Minibinder design against an OmpA-like domain protein

Target, an OmpA-like domain-containing protein from a Deltaproteobacteria bacterium: MRATVSIVTVLASLSMSACSMTTAILHEDSPVQVAAARPAGPEPEPPSRVTMEAERIRVDEKIHFETASADISSDSDSLLREIAQVMNDNAHVRKVRIEGHTDNQGAARYNLDLSRRRARAVVARLVENGVAAERLEAAGYGLRRPVETNDTDAGRAANRRVEFNITEQDEAAADEQTSGGAQ

Starting binder, 92 residues: SPEELAKKIVDVLFTGEFDEELAYRLLKEGLPLLDDEEDLRYMAKFLRGMSPEQRRKFFRDLLGGDDKDELKEDHPDFDEKIFDIIVEAAER

Predicted structure:
């Protein structure tokens, strides 16, 4: 009796998780929750963290560096492999500039140098992951190109970033896709 | 003159009547450490969305803590007087 109660209690508490397996097991008398926990039809795909856009590669996750260093944290290895894969799946993108950016903490010249070194480290890792070196260039801008205020922790975190801007791409590949090849 | 150029820079940045194209041209002439034209265009555009006090803070951060002797060596056209006037105005 007590073991049965304990199992039910544990499973019931876990059913509160977003579409967890425990929700499906317990039948919590919530048809809406069961439907939400069972993707039987078309459900939105999990968002890709790397997306090719018209003028940039959008990366929804940070590239992590060791503190005050251009050494890329191993936590970012899979992200960098994914970025490399997206570039290799999109051969019409001829050149991408890897841009390092900082917040406003520390000396501006130190941050400029650090951001340049970080961009070069990302380029080197992408080359190791199979991106042709001629498709990549590195730039660092330090604190000079903020995207948010440096007055808040959230704004400073947004400014501490690496961008992937397309600087050269083929128009012929885009035209070929739109024409459909009927000719 | 350096003093006249510096005053024009202070006026465009901190008076609250910001002119993006004028700011670009004046910063290009007066702060040669900002030597990337694309970077300077971006900066001028970004500064347009700031209040005068936000611009003061931006320039305090950008120009603060730098070694002027190293700046002169790296940028032979660097003018210490222009630099000092802008930094002082930003610290107001």
């Amino acid at each position: 009796m007590r073991a049965t109660v304990s199992i039910v209690t544990v499973l019931a508490s876990l059913s509160m998780s977003a579409c967890s397996m425990t929700t499906a097991i317990l039948h919590e008398d919530s048809p809406v929750q069961v439907a939400a926990a069972r993707p039987a039809g078309p459900e939105p795909e999990p968002p890709s963290r790397v997306t090719m856009e018209a003028e940039r590669i959008r990366v929804d996750e940070k590239i992590h560096f060791e503190t005050a260093s251009a050494d890329i944290s191993s936590d970012s290895d899979s992200l960098l492999r994914e970025i490399a894969q997206v570039m290799n799946d999109n051969a019409h993108v001829r050149k991408v500039r890897i841009e390092g950016h900082t917040d406003n903490q520390g000396a501006a010249r130190y941050n400029l140098d650090l951001s340049r070194r970080r961009a070069r480290a990302v380029v080197a890792r992408l080359v190791e992951n199979g991106v042709a070196a001629e498709r990549l260039e590195a730039a660092g801008y330090g604190l000079r190109r903020p995207v948010e205020t440096n007055d808040t922790d959230a704004g400073r975190a947004a400014n501490r970033r690496v961008e992937f801007n397309i600087t050269e791409q083929d128009e012929a590949a885009a035209d070929e896709q739109t024409s459909g090849g009927a000719q | 003159s350096p003093e006249e150029l510096a005053k024009k820079i202070v006026d465009v940045l901190f008076t609250g009547e910001f002119d993006e194209e004028l700011a670009y041209r004046l910063l290009k002439e007066g702060l040669p450490l900002l030597d990337d034209e694309e970077d300077l265009r971006y900066m001028a555009k970004f500064l347009r969305g700031m209040s005068p006090e936000q611009r003061r803070k931006f320039f305090r951060d950008l120009l603060g803590g730098d070694d002027k002797d190293e700046l002169k060596e790296d940028h032979p056209d660097f003018d210490e007087k222009i630099f000092d006037i802008i930094v002082e105005a930003a610290e107001r």

The site comprises a target loop carrying Y141, L143, R144, R145, P146, V147, E148 and D151, and a patch around N104 and the helical A108 and R109. All structures and binding effects here are computed; none is measured. Each design is compared with the template, the best design so far. Substitutions are always in the binder.

Design 1. E38M is expected to reduce affinity. In helix 3, E38 forms a salt bridge with target R97 and lies against R145. Methionine cannot pair with either arginine, which may be why the model finds no reliable binding position.

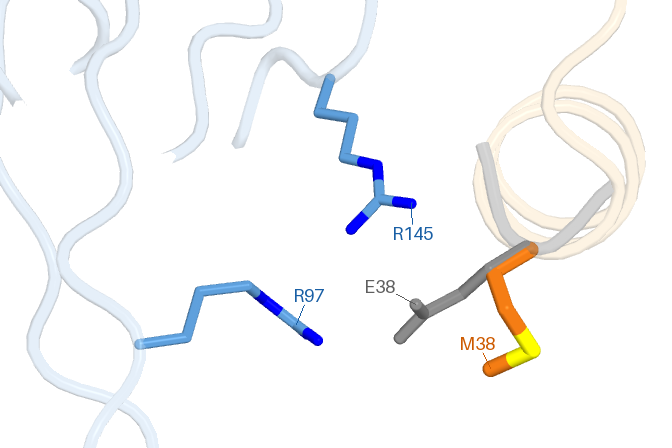
E38M overlaid on the template's pose near R97 and R145, with the old side chain gray, the new one orange and target residues blue. Each close-up shows one of several predicted models, with close polar atoms joined by dashes; the description keeps to bonds found in a majority of the models.

Design 2. With Y42E and F46M, computed binding goes down. Both sit in helix 3: Y42 rests on target R145 and hydrogen-bonds to the P146 backbone, while F46 covers P146 and V147. Placement becomes uncertain, perhaps because flexible chains replace the broad aromatic surfaces.

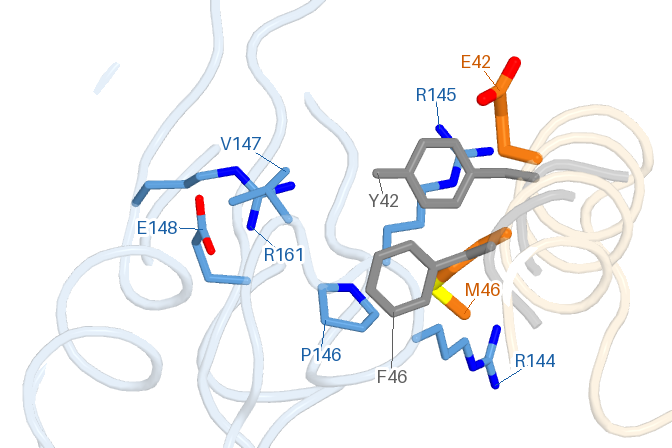
Y42E and F46M beside target R145, P146 and V147.

Design 3. L34Y with G64I is less likely to bind, by the model. Both are loop positions: L34 only grazes target R144, and G64 has no consistent partner. The variant does not dock reliably, and these sparse contacts do not explain why.

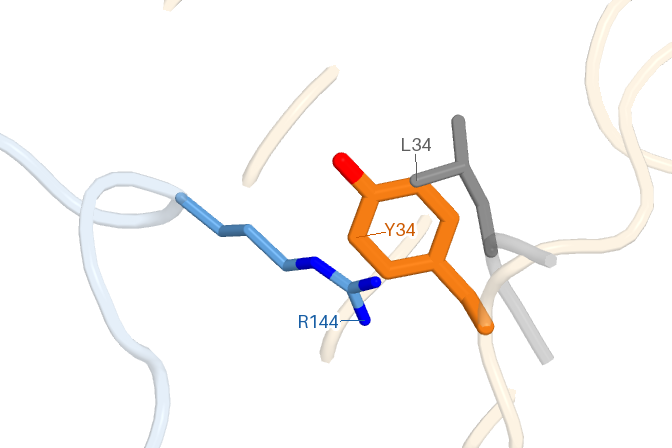
L34Y overlaid on the template's pose near target R144.

Design 4. The modelled interface deteriorates with E38L and F46M. Leucine removes the charge that pairs with target R97, and methionine removes the ring over P146 and V147. Either loss could account for the unresolved pose.

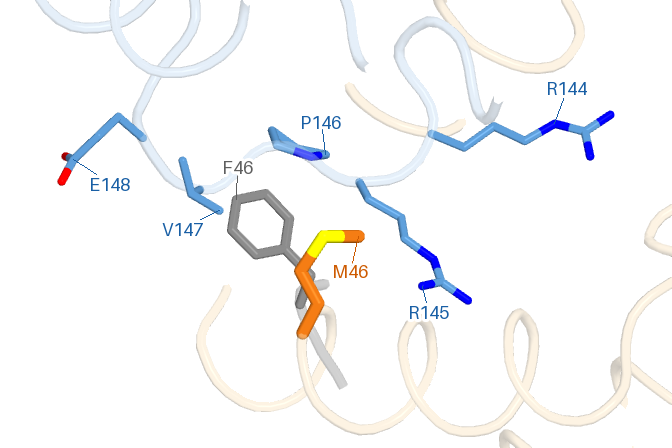
F46M near target P146 and V147.

Design 5. Predicted binding is reduced by K57R and E70Y. K57, in helix 4, touches target D151; E70, in helix 5, forms a salt bridge with R109. Arginine keeps the former's charge while tyrosine removes the latter's, making E70Y the more obvious suspect for the uncertain docking, though it is not tested alone.

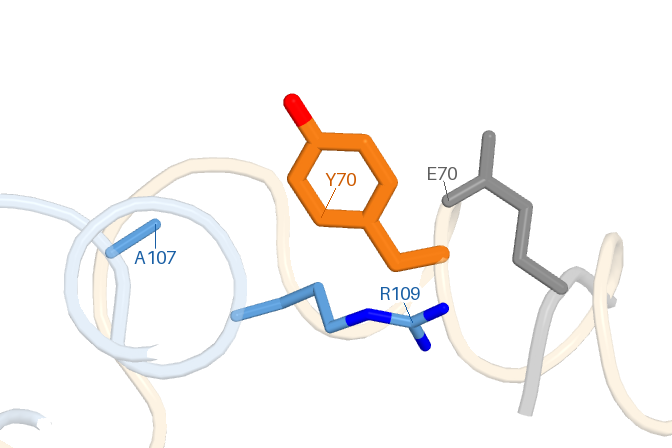
E70Y near target A107 and R109.

Design 6. L34F and G65K are expected to lower affinity. L34 skims target R144, and loop residue G65 makes no lasting contact. The complex is poorly defined; a bulkier residue or the loss of a flexible glycine might disturb the binder's loops.

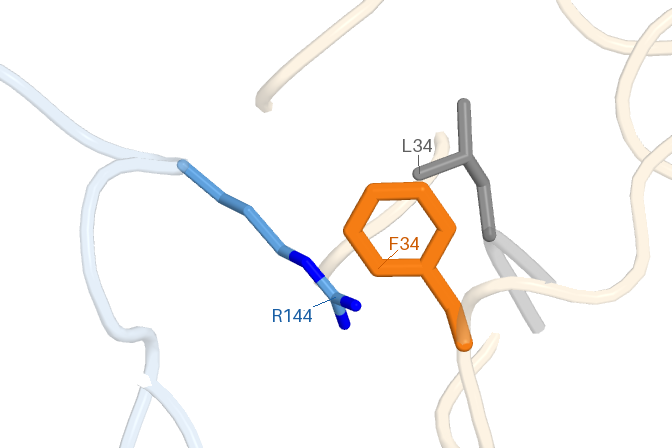
L34F beside target R144.

Design 7. Computed binding goes down with E38W and Y42Q. Tryptophan cannot maintain the salt bridge to target R97, and glutamine offers less surface than tyrosine to R145. No dependable pose emerges, and either substitution could be responsible.

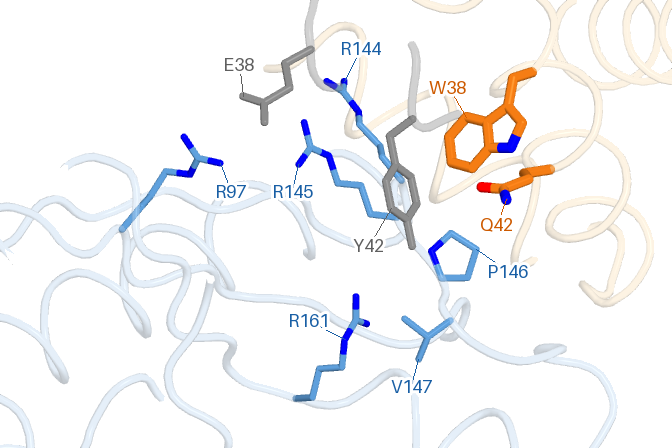
E38W and Y42Q overlaid on the template's pose near target R97, R145 and P146.

Design 8. F46W with G64V is more likely to bind, by the model. W46 retains phenylalanine's contacts with target P146 and V147 and also reaches E148. V64, like the glycine, has no regular partner. The larger ring plausibly covers this loop better, although its effect is not isolated. Both substitutions enter the template.

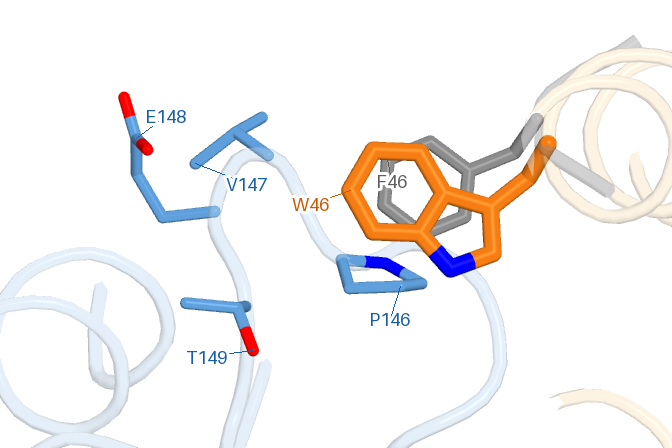
F46W beside target P146, V147 and E148.

Design 9. Y42Q alone is expected to reduce affinity sharply. In this template Y42 lies across target R145 and P146 and hydrogen-bonds to the P146 backbone. Glutamine can also donate a hydrogen bond, yet the pose becomes unreliable, suggesting that tyrosine's ring and reach matter.

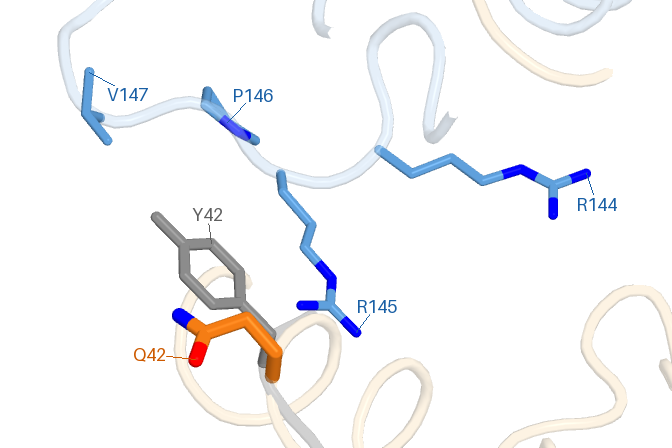
Y42Q overlaid on the template's pose near target R145 and P146.

Design 10. With D36E and E38F, the modelled interface deteriorates greatly. Loop residue D36 forms a salt bridge with target R145, while E38 here only brushes R97 and R145. Lengthening one acid and removing the other may upset the charge pairing, but the new contacts cannot be assigned reliably.

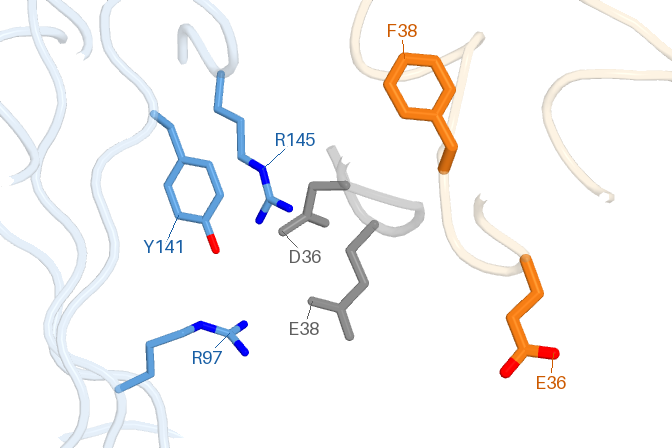
D36E and E38F overlaid on the template's pose near target R97 and R145.

Design 11. Predicted binding is much reduced by L33I and F58N. Loop residue L33 has marginal contact with target R144, and F58, in helix 4, sits against P146. Small, polar asparagine is probably a poor partner for proline's nonpolar ring, though either change could underlie the ill-defined complex.

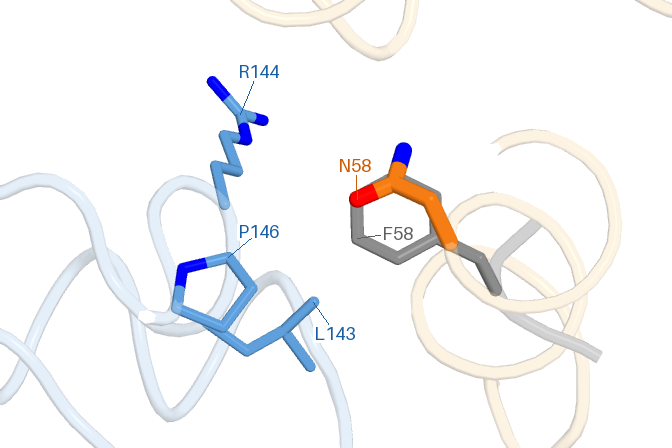
F58N near target L143, R144 and P146.

Design 12. Y42Q with W46H is far less likely to bind, by the model. Histidine offers a smaller, more polar ring where tryptophan spans target P146 to E148. Y42Q alone already leaves the pose unresolved, so histidine's own effect is unclear.

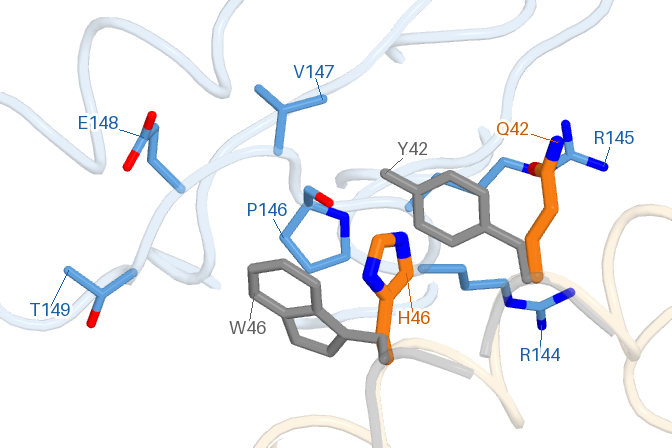
Y42Q and W46H overlaid on the template's pose near target R145 through E148.

Design 13. Computed binding goes down steeply with D39E and Y42E. D39, in helix 3, touches target Y141 and forms a salt bridge with R145. Glutamate preserves that charge at greater length, but at position 42 it removes the ring over R145 and P146. Docking is uncertain, suggesting that added negative charge cannot replace that fit.

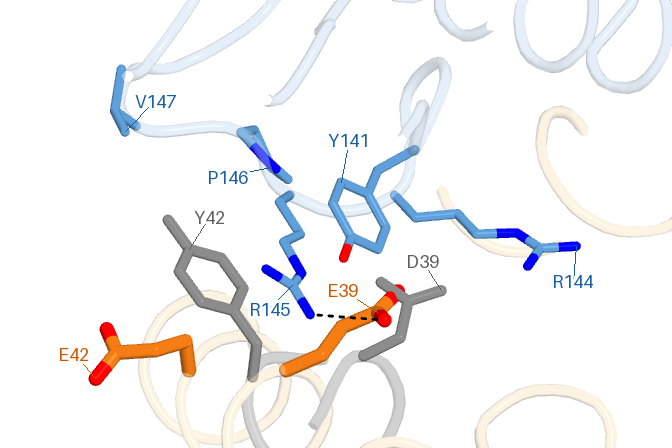
D39E and Y42E near target Y141, R145 and P146.

Design 14. L34V and W46K are expected to weaken affinity considerably. Valine shortens a residue that hardly reaches target R144. Lysine replaces the broad ring over P146, V147 and E148 with a narrow charged chain, the likelier reason that the model cannot place the binder.

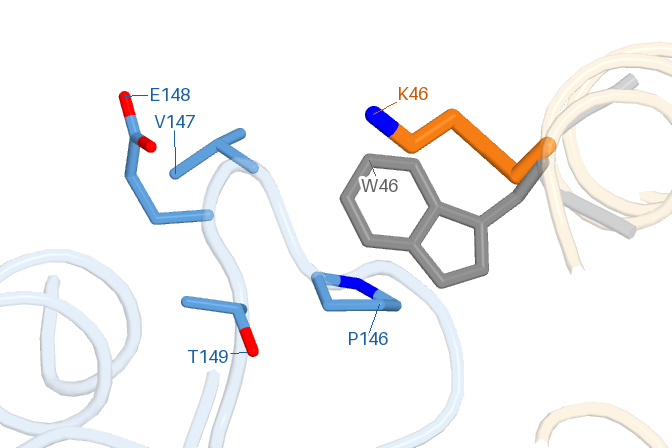
W46K beside target P146, V147 and E148.

Design 15. The modelled interface deteriorates markedly with Y42W and W46K. Position 42 stays aromatic but loses the hydroxyl that probably bonds to the target P146 backbone, and position 46 loses its ring. With the pose unsettled and W46K present, tryptophan at 42 cannot be judged separately.

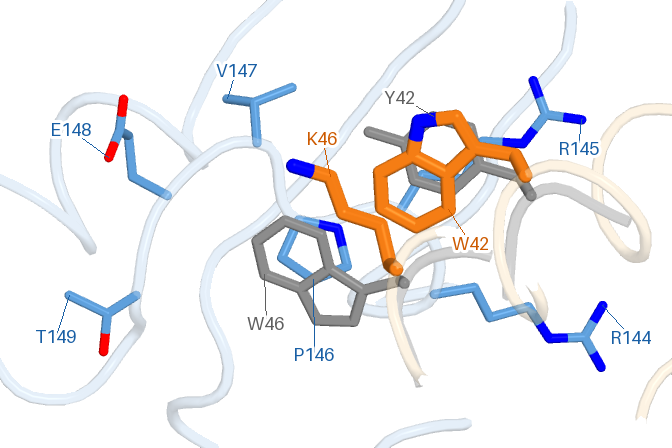
Y42W and W46K near target R145 through E148.

Design 16. Predicted binding is greatly improved by L47A and D66E. Position 47, in helix 3, has no consistent target contact before or after. Loop residue D66 only grazes target R109, whereas E66 lies against it, forms a salt bridge and hydrogen-bonds to its backbone. Binder L33 also gains a backbone hydrogen bond to R144. Glutamate's extra reach is a plausible cause, though A47 could contribute indirectly. Both substitutions are carried forward.

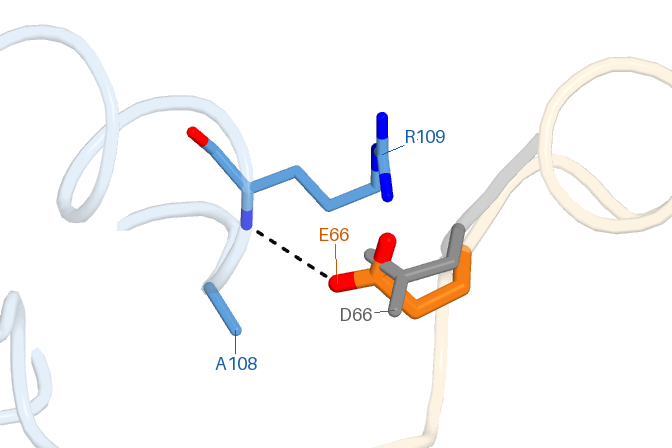
D66E beside target A108 and R109.

Design 17. H75Y is expected to enhance affinity. This loop position goes from no regular contact to a light touch on target R109. Elsewhere, binder D35 gains a salt bridge with R144, and E66 gains a hydrogen bond to the A108 backbone while losing its R109 salt bridge. The benefit may therefore come from a resettled interface more than from tyrosine's own contact. This design becomes the template.

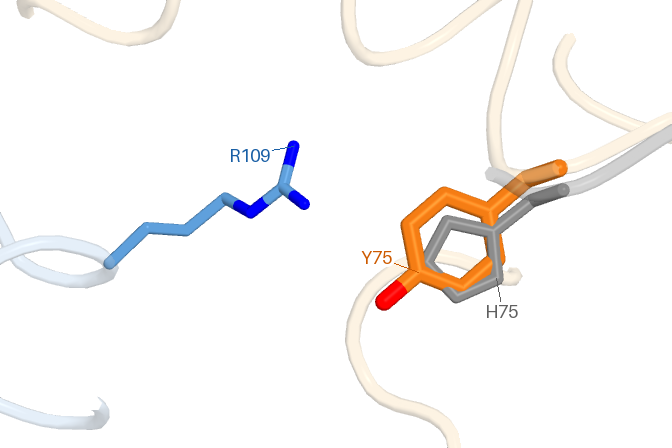
H75Y near target R109.

Design 18. With W46K and K57D, computed binding goes down sharply. K46 scarcely reaches target P146, where tryptophan covered P146 to E148. K57 lightly touches N104 and D151, whereas D57 puts a negative charge near the negative D151. Also lost are binder D35's salt bridge to R144, E38's to R145, and Y42's hydrogen bond to P146. Poorer packing and charge repulsion probably both contribute.

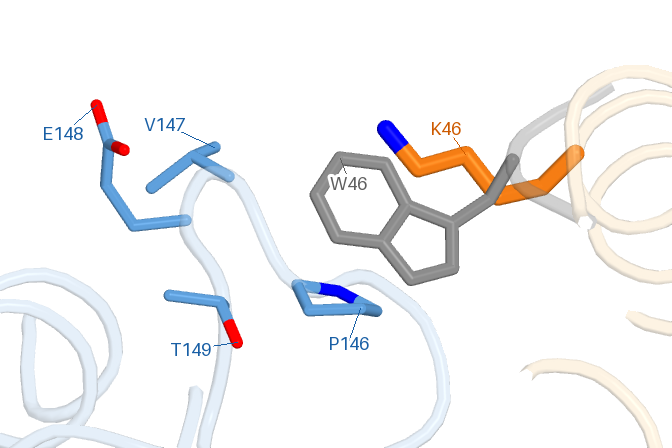
W46K near target P146, V147 and E148.

Design 17 is the best overall, carrying F46W, L47A, G64V, D66E and H75Y. Its interface is modelled with confidence, and its predicted binding is much improved over the start.

Final binder: SPEELAKKIVDVLFTGEFDEELAYRLLKEGLPLLDDEEDLRYMAKWARGMSPEQRRKFFRDLLVGEDKDELKEDYPDFDEKIFDIIVEAAER

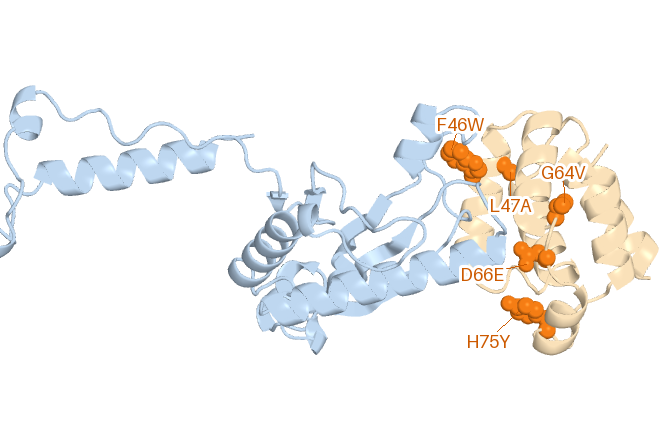
The final complex, with the target pale blue, the binder pale orange and side chains that differ from the start as orange spheres.

The predictions favor an aromatic cluster around target P146: binder Y42 for packing and a backbone hydrogen bond, W46 to extend across V147 and E148, and F58 alongside. Binder M43 and L62 add nonpolar contact with target R144 and L143, and the L33 backbone bonds to R144.

Around this cluster, they favor acids facing the target's arginines: binder D35, E38 and D39 at R144 and R145, and E70 and D74 at R109, which L71 also touches. Glutamate at 66 appears long enough to reach the backbone of target A108 and R109, with tyrosine favored nearby at 75, while D61 hydrogen-bonds to N104.

They argue against smaller or more polar replacements for the aromatics, uncharged residues at 38 or 70, and an acid at 57 near target D151. Of these cautions, only Y42Q and E38M are tested alone; the rest are inferred from paired substitutions.